# Mutating a minibinder against the beta sliding clamp

The target is the beta sliding clamp from Bacillota.

Target sequence: MKFNIEKREISTLTALVHRAASNKSTIPVLSGLHISIDPETGLTMTATDMEIGIKASTTNVDVVEAGSVLVNAAYFADFIRLLPDTIISFELNKEASKLNISYGRSSSKLNIYLESEYPDLPISKMEHKVTIPQDILKEGLRKTSFAAAANHFRQVFTGVLFDQMPGGVMKIVASDTHRLAYYTCALEKQDIESFKFVIPIRTVNEIMRFLEDSPEPINIATSENNVIFYKEDVLLLSRLIEGQYPNYESVIPANFTTEINVKTKILASSLGRAKTMPTDDKFQIQHVQFILQQQEAILNSYSESMGEISEVIEDIEIQGETDLKIAFNTNYFLDAIKIFESECDSVIIKFSGALSPALIKNPEKENYLYILVPMRTNN

Starting binder: DEDEEEEEAEKYLRQYFSPESIEIIMERLGSKDDIMDLILFAMQVAVNNPDLSDEELLEAYLEEKEKQ

The two are predicted to dock like this:
């Protein structure tokens, strides 16, 4: 194996791919970065921890001799990042078990992994192929993934659901059973069979680094128990979370008694202050009382140990029933308001009663709903 | 780690049930799967039947489970 490449080119690939390698696996080769050189396909890098795999390639390489090598992913990434911005020459010396690296008048010899086999990414038999703009996918994941549970023995609640509907509507959903984030987008291709899958939050985090703020498309496909996100030179494979996702549409309320319009910054500030109150609850769950009286809203938070907060929420519009007292988990309420604060000056909140889920939305958009289940406080 | 999972199950119940009711639920439901099925049921019922007490909600769940 022998090749020459611009530092910037190999550094870009290495920075992306090495993140899929594992530092803590009991399987030594999973900490590795696989580098393959071929005259037709150029340079290909692959890393995997068996849950996520990333493969990236470039033809912007001078191939002298084909071959492959396995190196420590974290070390190689750090080393390449620190190299000068010049043409870098690589030559494998199998007998010495060294990767020779030349840069200007300087050289280094890095130890290689002696293991001859590296796992192939299982990308055969792709099904359920769809194409989505990268910026739309990025927005959908940003607006939903935070609502997944960090830990749950029902694993589907630790991930993000992709629910492809007939007629080219895709729904991106996450829930921990106490709140639900619901995002919809229309795809250009409308003649698509329905399918659904759940991806881990780890996968969302890696996809978010992969995605550009661009309308340029990305492809999504499934292969057995995996999902594949790919564009021309880059592919991310992830294991799916197995299990039946509950009927999330059944928890979206359709009938409301009260609707409010409230400034996002005012509500976010009040919730932020309310969050400072210690909880007296055995379960360490902080909540706020949200009170509609006549034509004003009051946000209350109380702690026996610290005191109380009572804030009037100014500049509010109320339609329907004006007498309501409802309690919410402060963090779950604030999570939603922070999403809306980045895009709109005010939010609509719709209520169906003190013990029914509330619906939160942007006044000017229909493609995102947040469902917030109230807390019971009067026992 | 069974103790950590039990604490997580109790935490998830807290949004739907009072602390007193959670103790009763943990005694009456023998498995974490049952507890999570109750939570899912409670989430769906809260849309349509907001005035149920903790006890009524638990009993409605148990009746629904027996039909299955």
């Amino acid at each position: 194996m022998k090749f020459n490449i611009e530092k910037r080119e190999i550094s870009t690939l290495t920075a992306l791919v090495h993140r899929a390698a594992s530092n803590k696996s009991t399987i030594p080769v999973l900490s590795g970065l696989h580098i393959s050189i071929d005259p037709e396909t150029g340079l290909t890098m692959t890393a995997t921890d068996m849950e996520i795999g990333i493969k990236a390639s470039t033809t912007n390489v001078d191939v002298v001799e084909a071959g492959s090598v396995l190196v420590n992913a974290a070390y190689f990434a750090d080393f390449i990042r620190l190299l000068p911005d010049t043409i870098i020459s690589f030559e494998l010396n199998k007998e010495a078990s060294k990767l020779n690296i030349s840069y200007g008048r300087s050289s280094s010899k890095l130890n290689i992994y002696l293991e001859s086999e590296y796992p192939d990414l299982p990308i055969s038999k792709m099904e359920h192929k769809v194409t989505i703009p990268q910026d739309i996918l990025k927005e959908g994941l940003r607006k939903t993934s935070f609502a997944a549970a960090a830990n749950h023995f029902r694993q589907v609640f630790t991930g993000v659901l992709f629910d492809q509907m007939p007629g080219g509507v895709m729904k991106i959903v996450a829930s921990d059973t106490h709140r639900l984030a619901y995002y919809t987008c229309a795809l250009e291709k409308q003649d698509i069979e329905s399918f659904k899958f759940v991806i881990p939050i780890r996968t969302v985090n890696e996809i978010m680094r992969f995605l550009e703020d661009s309308p340029e498309p990305i492809n999504i496909a499934t292969s057995e128990n995996n999902v594949i996100f790919y564009k021309e030179d880059v592919l991310l494979l992830s294991r799916l979370i197995e299990g039946q996702y509950p009927n999330y549409e059944s928890v979206i309320p359709a009938n409301f008694t009260t609707e409010i319009n409230v400034k996002t910054k005012i509500l976010a500030s009040s919730l932020g202050r309310a969050k400072t109150m210690p909880t007296d609850d055995k379960f360490q769950i902080q909540h706020v009382q949200f009170i509609l009286q006549q034509q004003e809203a009051i946000l209350n938070s109380y702690s026996e140990s610290m005191g109380e907060i009572s804030e009037v929420i100014e500049d509010i519009e109320i339609q329907g029933e004006t007498d309501l007292k409802i309690a919410f988990n402060t963090n779950y309420f604030l999570d939603a308001i922070k999403i809306f604060e980045s895009e709109c000056d005010s939010v609509i909140i719709k209520f169906s009663g003190a013990l029914s889920p509330a619906l939160i939305k942007n006044p000017e958009k229909e493609n995102y709903l947040y469902i917030l289940v109230p807390m019971r406080t009067n026992n | 780690d069974e103790d950590e999972e039990e604490e997580e199950a109790e935490k998830y119940l807290r949004q739907y049930f009072s602390p007193e009711s959670i103790e009763i639920i943990m005694e009456r439901l023998g498995s974490k799967d049952d507890i999570m099925d109750l939570i899912l049921f409670a989430m769906q019922v809260a849309v349509n039947n907001p005035d149920l007490s903790d006890e009524e909600l638990l009993e409605a769940y148990l009746e629904e489970k027996e039909k299955q």

All structures and binding effects here are computed, not measured, and may be mistaken.

## Ala9Leu, Leu40Ile and Val47Ala

The binder's Ala9, in helix 1, has no steady contact with the clamp. In helix 3, Leu40 rests against the clamp's Phe157 and Pro246, and Val47 against its Val251, Pro253 and Pro357.

This mutant is predicted to bind better than the start and becomes the template, the design on which further mutations are made. Leu9 still makes no lasting contact, Ile40 keeps the same partners, and Ala47 lets go of target Pro357. These contacts do not explain the gain, and no single mutation can be credited.

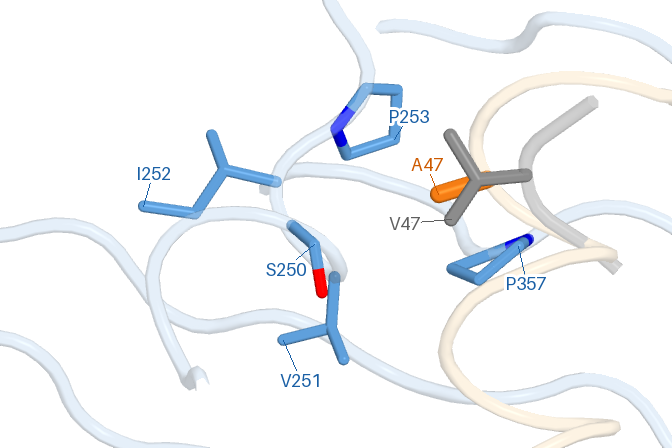
Val47Ala, with the old side chain in gray, the new one in orange, and target residues including Val251, Pro253 and Pro357 in blue. Only one of the repeated predictions is pictured each time, with dashes for its possible hydrogen bonds; a bond that most other predictions lack is treated as absent in the text.

## Lys32Ile

Lys32, in binder helix 3, lies against the clamp's Phe153. Replacing it with isoleucine is predicted to be neutral, so the template keeps lysine. Ile32 touches the same ring, which suggests that this contact needs only a stretch of hydrocarbon, something both side chains supply.

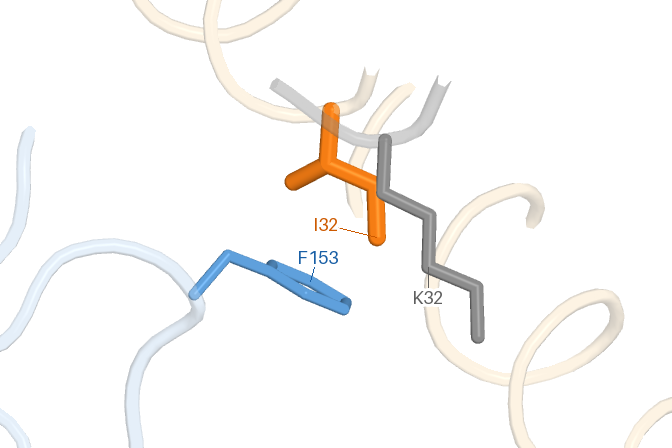
Lys32Ile beside target Phe153.

## Tyr12Gln

In helix 1, the binder's Tyr12 sits against the clamp's His152 and His178. The glutamine mutant scores above the template and replaces it.

Gln12 still touches target His178 and now hydrogen-bonds to His152, Thr177 and the backbone of Asp176. A flexible amide that both donates and accepts hydrogen bonds probably suits this polar patch better than a bulky ring.

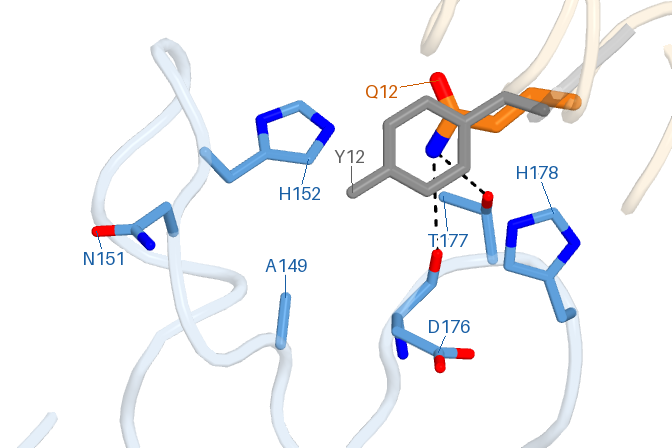
Tyr12Gln among target His152, Asp176, Thr177 and His178.

## Tyr16His, Asp37Tyr and Asp54Trp

Tyr16, in binder helix 1, hydrogen-bonds to the backbone of the clamp's Thr177, touches its Val373, and uses its own backbone to bond to target Arg376. Asp37 in helix 3 and Asp54 in helix 4 form salt bridges with the clamp's Arg154 and Arg376, respectively.

Together the mutations bring a large predicted loss and are dropped. The mutant cannot be placed reliably on the clamp, so its contacts are unknown. Trading two salt bridges for bulky neutral rings is a plausible cause, though His16 may contribute.

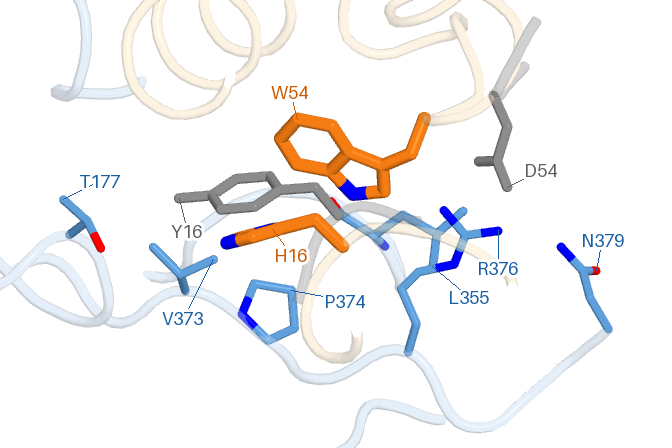
Tyr16His and Asp54Trp laid onto the template's pose, near target Thr177, Val373 and Arg376.

## Asp1Gly, Gln12Glu and Lys32Pro

Asp1, at the binder's N terminus, has no regular partner. Gln12 hydrogen-bonds to the clamp's His152, Asp176 and Thr177, and Lys32 leans on its Phe153.

The mutant scores level with the template, which stays. Gly1 remains free and Pro32 still meets target Phe153. Glu12 keeps the bonds to target His152 and Thr177 but loses the one to the Asp176 backbone. Its similarity in shape to glutamine may explain why it is tolerated, although opposing effects could be cancelling.

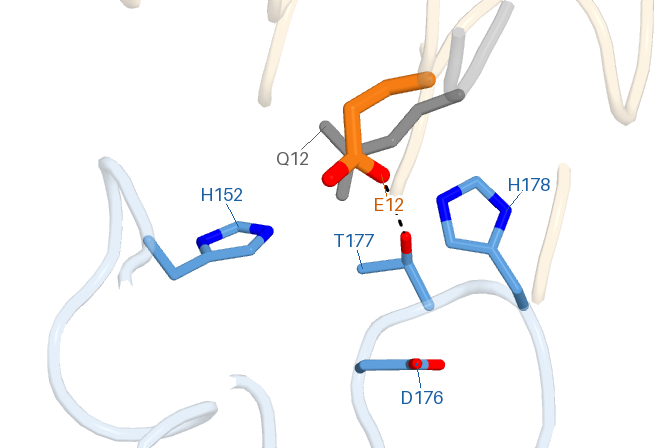
Gln12Glu with target His152, Asp176, Thr177 and His178.

## Tyr16Gln

The binder's Tyr16, which contacts the clamp's Thr177, Val373 and Arg376, now changes alone. Glutamine is predicted to strengthen binding and enters the template.

Gln16 loses the backbone bond to target Arg376, but retains the Thr177 and Val373 contacts and adds a hydrogen bond and packing with His178. Engaging both Thr177 and His178 is the likely advantage. Binder Gln12 also trades its earlier hydrogen bonds for one to target His178, so those particular bonds seem dispensable.

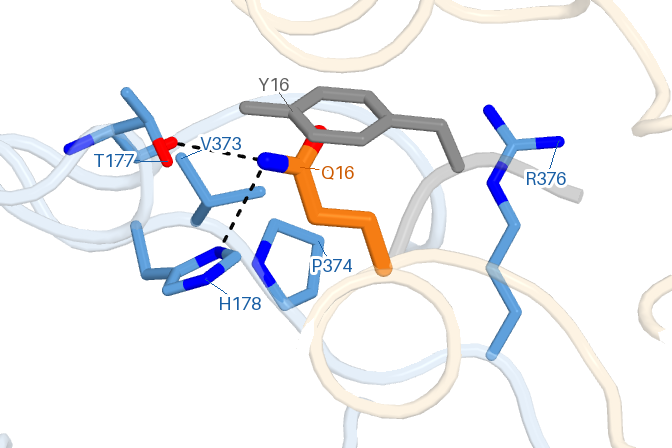
Tyr16Gln near target Thr177, His178 and Val373.

## Gln16Met

Methionine replaces binder Gln16, the hydrogen-bonding partner of the clamp's Thr177 and His178. This mutant is predicted to bind far worse, and glutamine stays.

Met16 touches target Val373 and makes a backbone-to-backbone bond with Arg376, but both side-chain hydrogen bonds vanish. Because methionine is similar in size to glutamine, the comparison suggests that filling the space is not enough and that the polar tip matters.

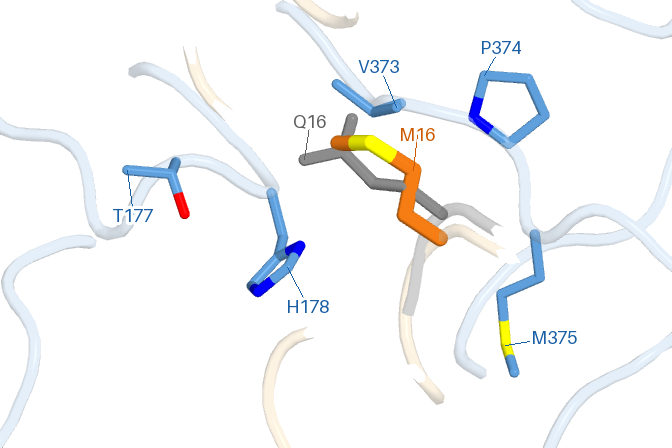
Gln16Met near target Thr177, His178 and Val373.

## Ile40Trp and Gln44Ser

On binder helix 3, Ile40 meets the clamp's Phe157 and Pro246. One turn along, Gln44 bonds to the backbone of target Asn247 and lies against Ser250 and Val251.

Predicted binding hardly changes, and neither mutation is kept. Trp40 additionally reaches the clamp's Thr177, Tyr248 and Val251, while Ser44 bonds to its Ser250 but gives up Asn247 and Val251. One change may offset the other, and a broader footprint does not guarantee a predicted gain.

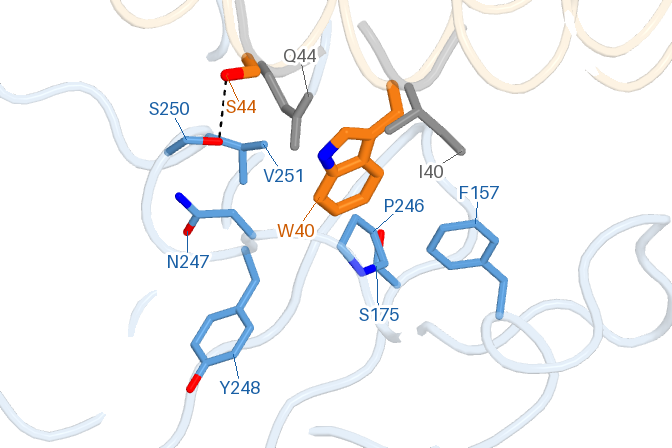
Ile40Trp and Gln44Ser with target Phe157, Pro246, Asn247, Tyr248, Ser250 and Val251.

## Ser18Tyr, Glu20Gln and Asp33Tyr

Ser18, in the loop after binder helix 1, only grazes the clamp's Arg376 and Asn378. Glu20 in helix 2 touches that same asparagine, and Asp33 in helix 3 holds target Arg154 through a salt bridge and a backbone hydrogen bond.

The combination scores far below the template and is discarded. No trustworthy model of the complex emerges. Losing the charge at position 33 or crowding the loop with tyrosine could be responsible, but the mutations cannot be separated.

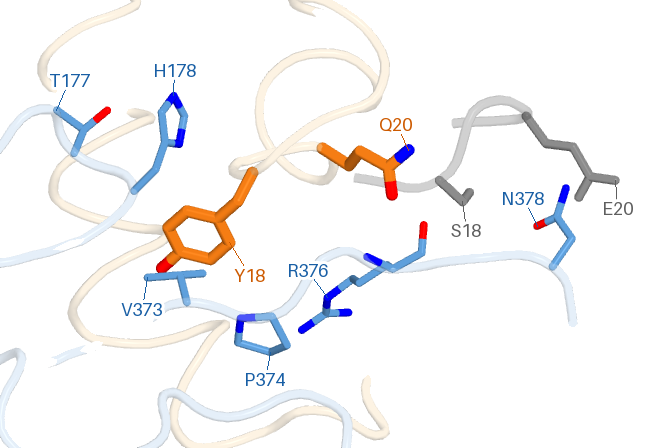
Ser18Tyr and Glu20Gln superimposed on the template's pose, with target Arg376 and Asn378.

## Lys11Gln

Lys11, in binder helix 1, rests on the clamp's Ile285. Glutamine here is predicted to weaken binding, so lysine remains.

Gln11 only brushes target Lys282 and Ile285. Along the same helix, binder Glu5 and Glu8 lose the clamp's Phe153, and Glu10 loses its Phe283. Lysine's long hydrocarbon stem may help to seat the helix.

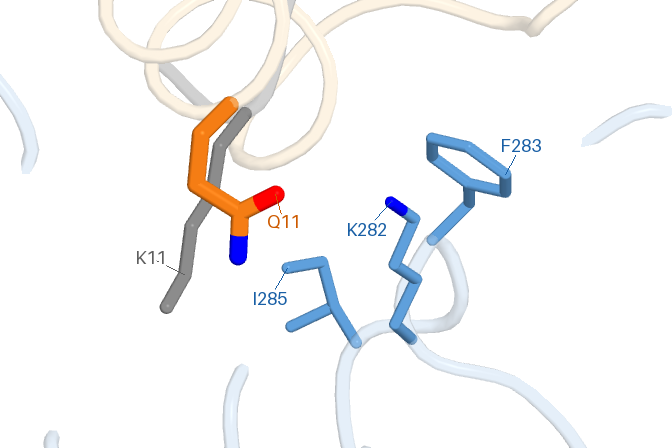
Lys11Gln beside target Lys282, Phe283 and Ile285.

## Glu8Gln, Lys11Glu and Glu20Asp

The binder's Glu8, Lys11 and Glu20 touch the clamp's Phe153, Ile285 and Asn378, respectively. Changing all three is predicted to be neutral, leaving the template as it is.

Gln8 stays on target Phe153, Glu11 settles against target Phe283, and Asp20 adds hydrogen bonds to target Asn378. A positive charge at position 11 therefore seems not to be essential. Firm packing may matter more, or the new bonds from Asp20 may hide a cost.

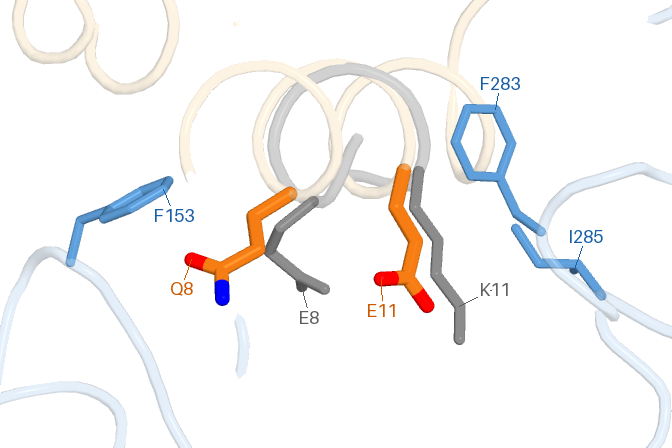
Lys11Glu and Glu8Gln with target Phe153, Phe283 and Ile285.

## Glu20Val and Asp37Leu

Two binder acids become hydrophobic: Glu20, which lies against the clamp's Asn378, and Asp37, which pairs with its Arg154. The pair is predicted to be strongly deleterious and is not carried forward.

The mutant's placement is too uncertain to read contacts from, but leucine cannot form a salt bridge. Both mutants lacking Asp37 show large predicted losses, which points to the pairing with target Arg154, although neither changes Asp37 alone.

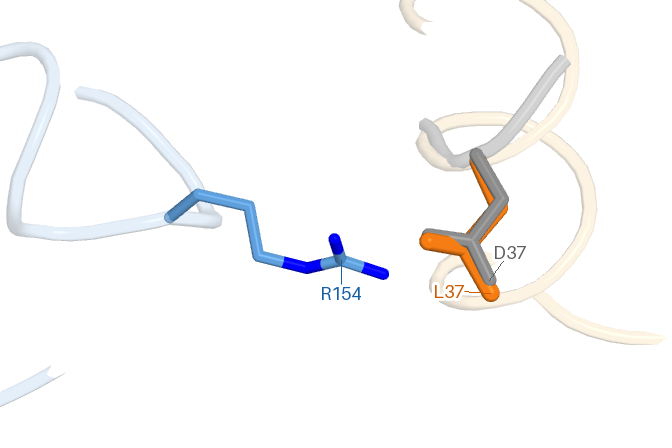
Asp37Leu laid onto the template's pose beside target Arg154.

## Met36Ile and Ala46Ser

In binder helix 3, Met36 lies against the clamp's Phe153 and Arg154, while the backbone of Ala46 bonds to its Ser356. The result is a predicted gain, and both mutations join the template.

Ile36 keeps both partners and adds target His152, and Ser46 preserves the backbone bond. The branched isoleucine may fit this patch more snugly, but its effect cannot be separated from that of serine.

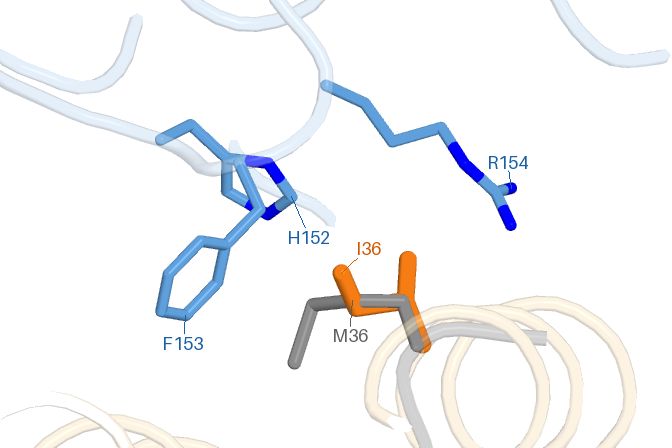
Met36Ile against target His152, Phe153 and Arg154.

## What the clamp wants from a binder

The best design overall carries Ala9Leu, Tyr12Gln, Tyr16Gln, Met36Ile, Leu40Ile, Ala46Ser and Val47Ala. It is predicted to bind far better than the start, and its interface is modelled with confidence.

Final binder: DEDEEEEELEKQLRQQFSPESIEIIMERLGSKDDIIDLIIFAMQVSANNPDLSDEELLEAYLEEKEKQ

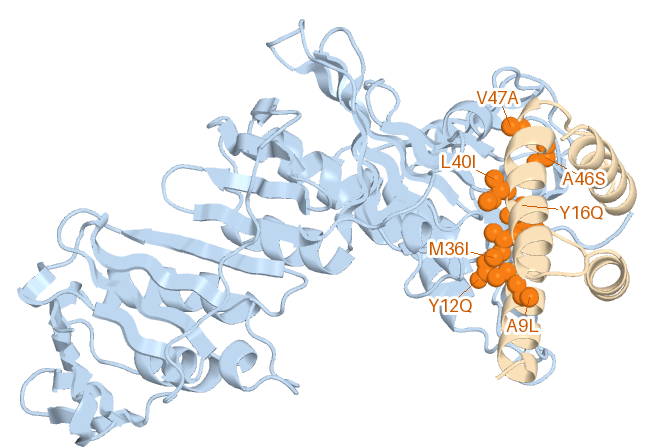
The final complex, with the target in pale blue, the binder in pale orange, and side chains that differ from the start as orange spheres.

The predictions most clearly favor flexible hydrogen-bonding side chains at binder positions 12 and 16, facing the clamp's Thr177 and His178. Glutamine scores above tyrosine at both. Nearby, position 11 appears to need a side chain that packs firmly against target Ile285 or Phe283.

Along binder helix 3, the favored design has a hydrophobic face. Ile36 meets the clamp's His152 and Phe153, Ile40 its Phe157 and Pro246, and Met43 and Ala47 the area around its Val251. Aspartates complete the interface, with positions 33 and 37 pairing with target Arg154 and position 54 with target Arg376.

The predictions argue against methionine at position 16 and glutamine at position 11. They also disfavor swapping those aspartates for bulky neutral residues, though that evidence comes only from combined mutations.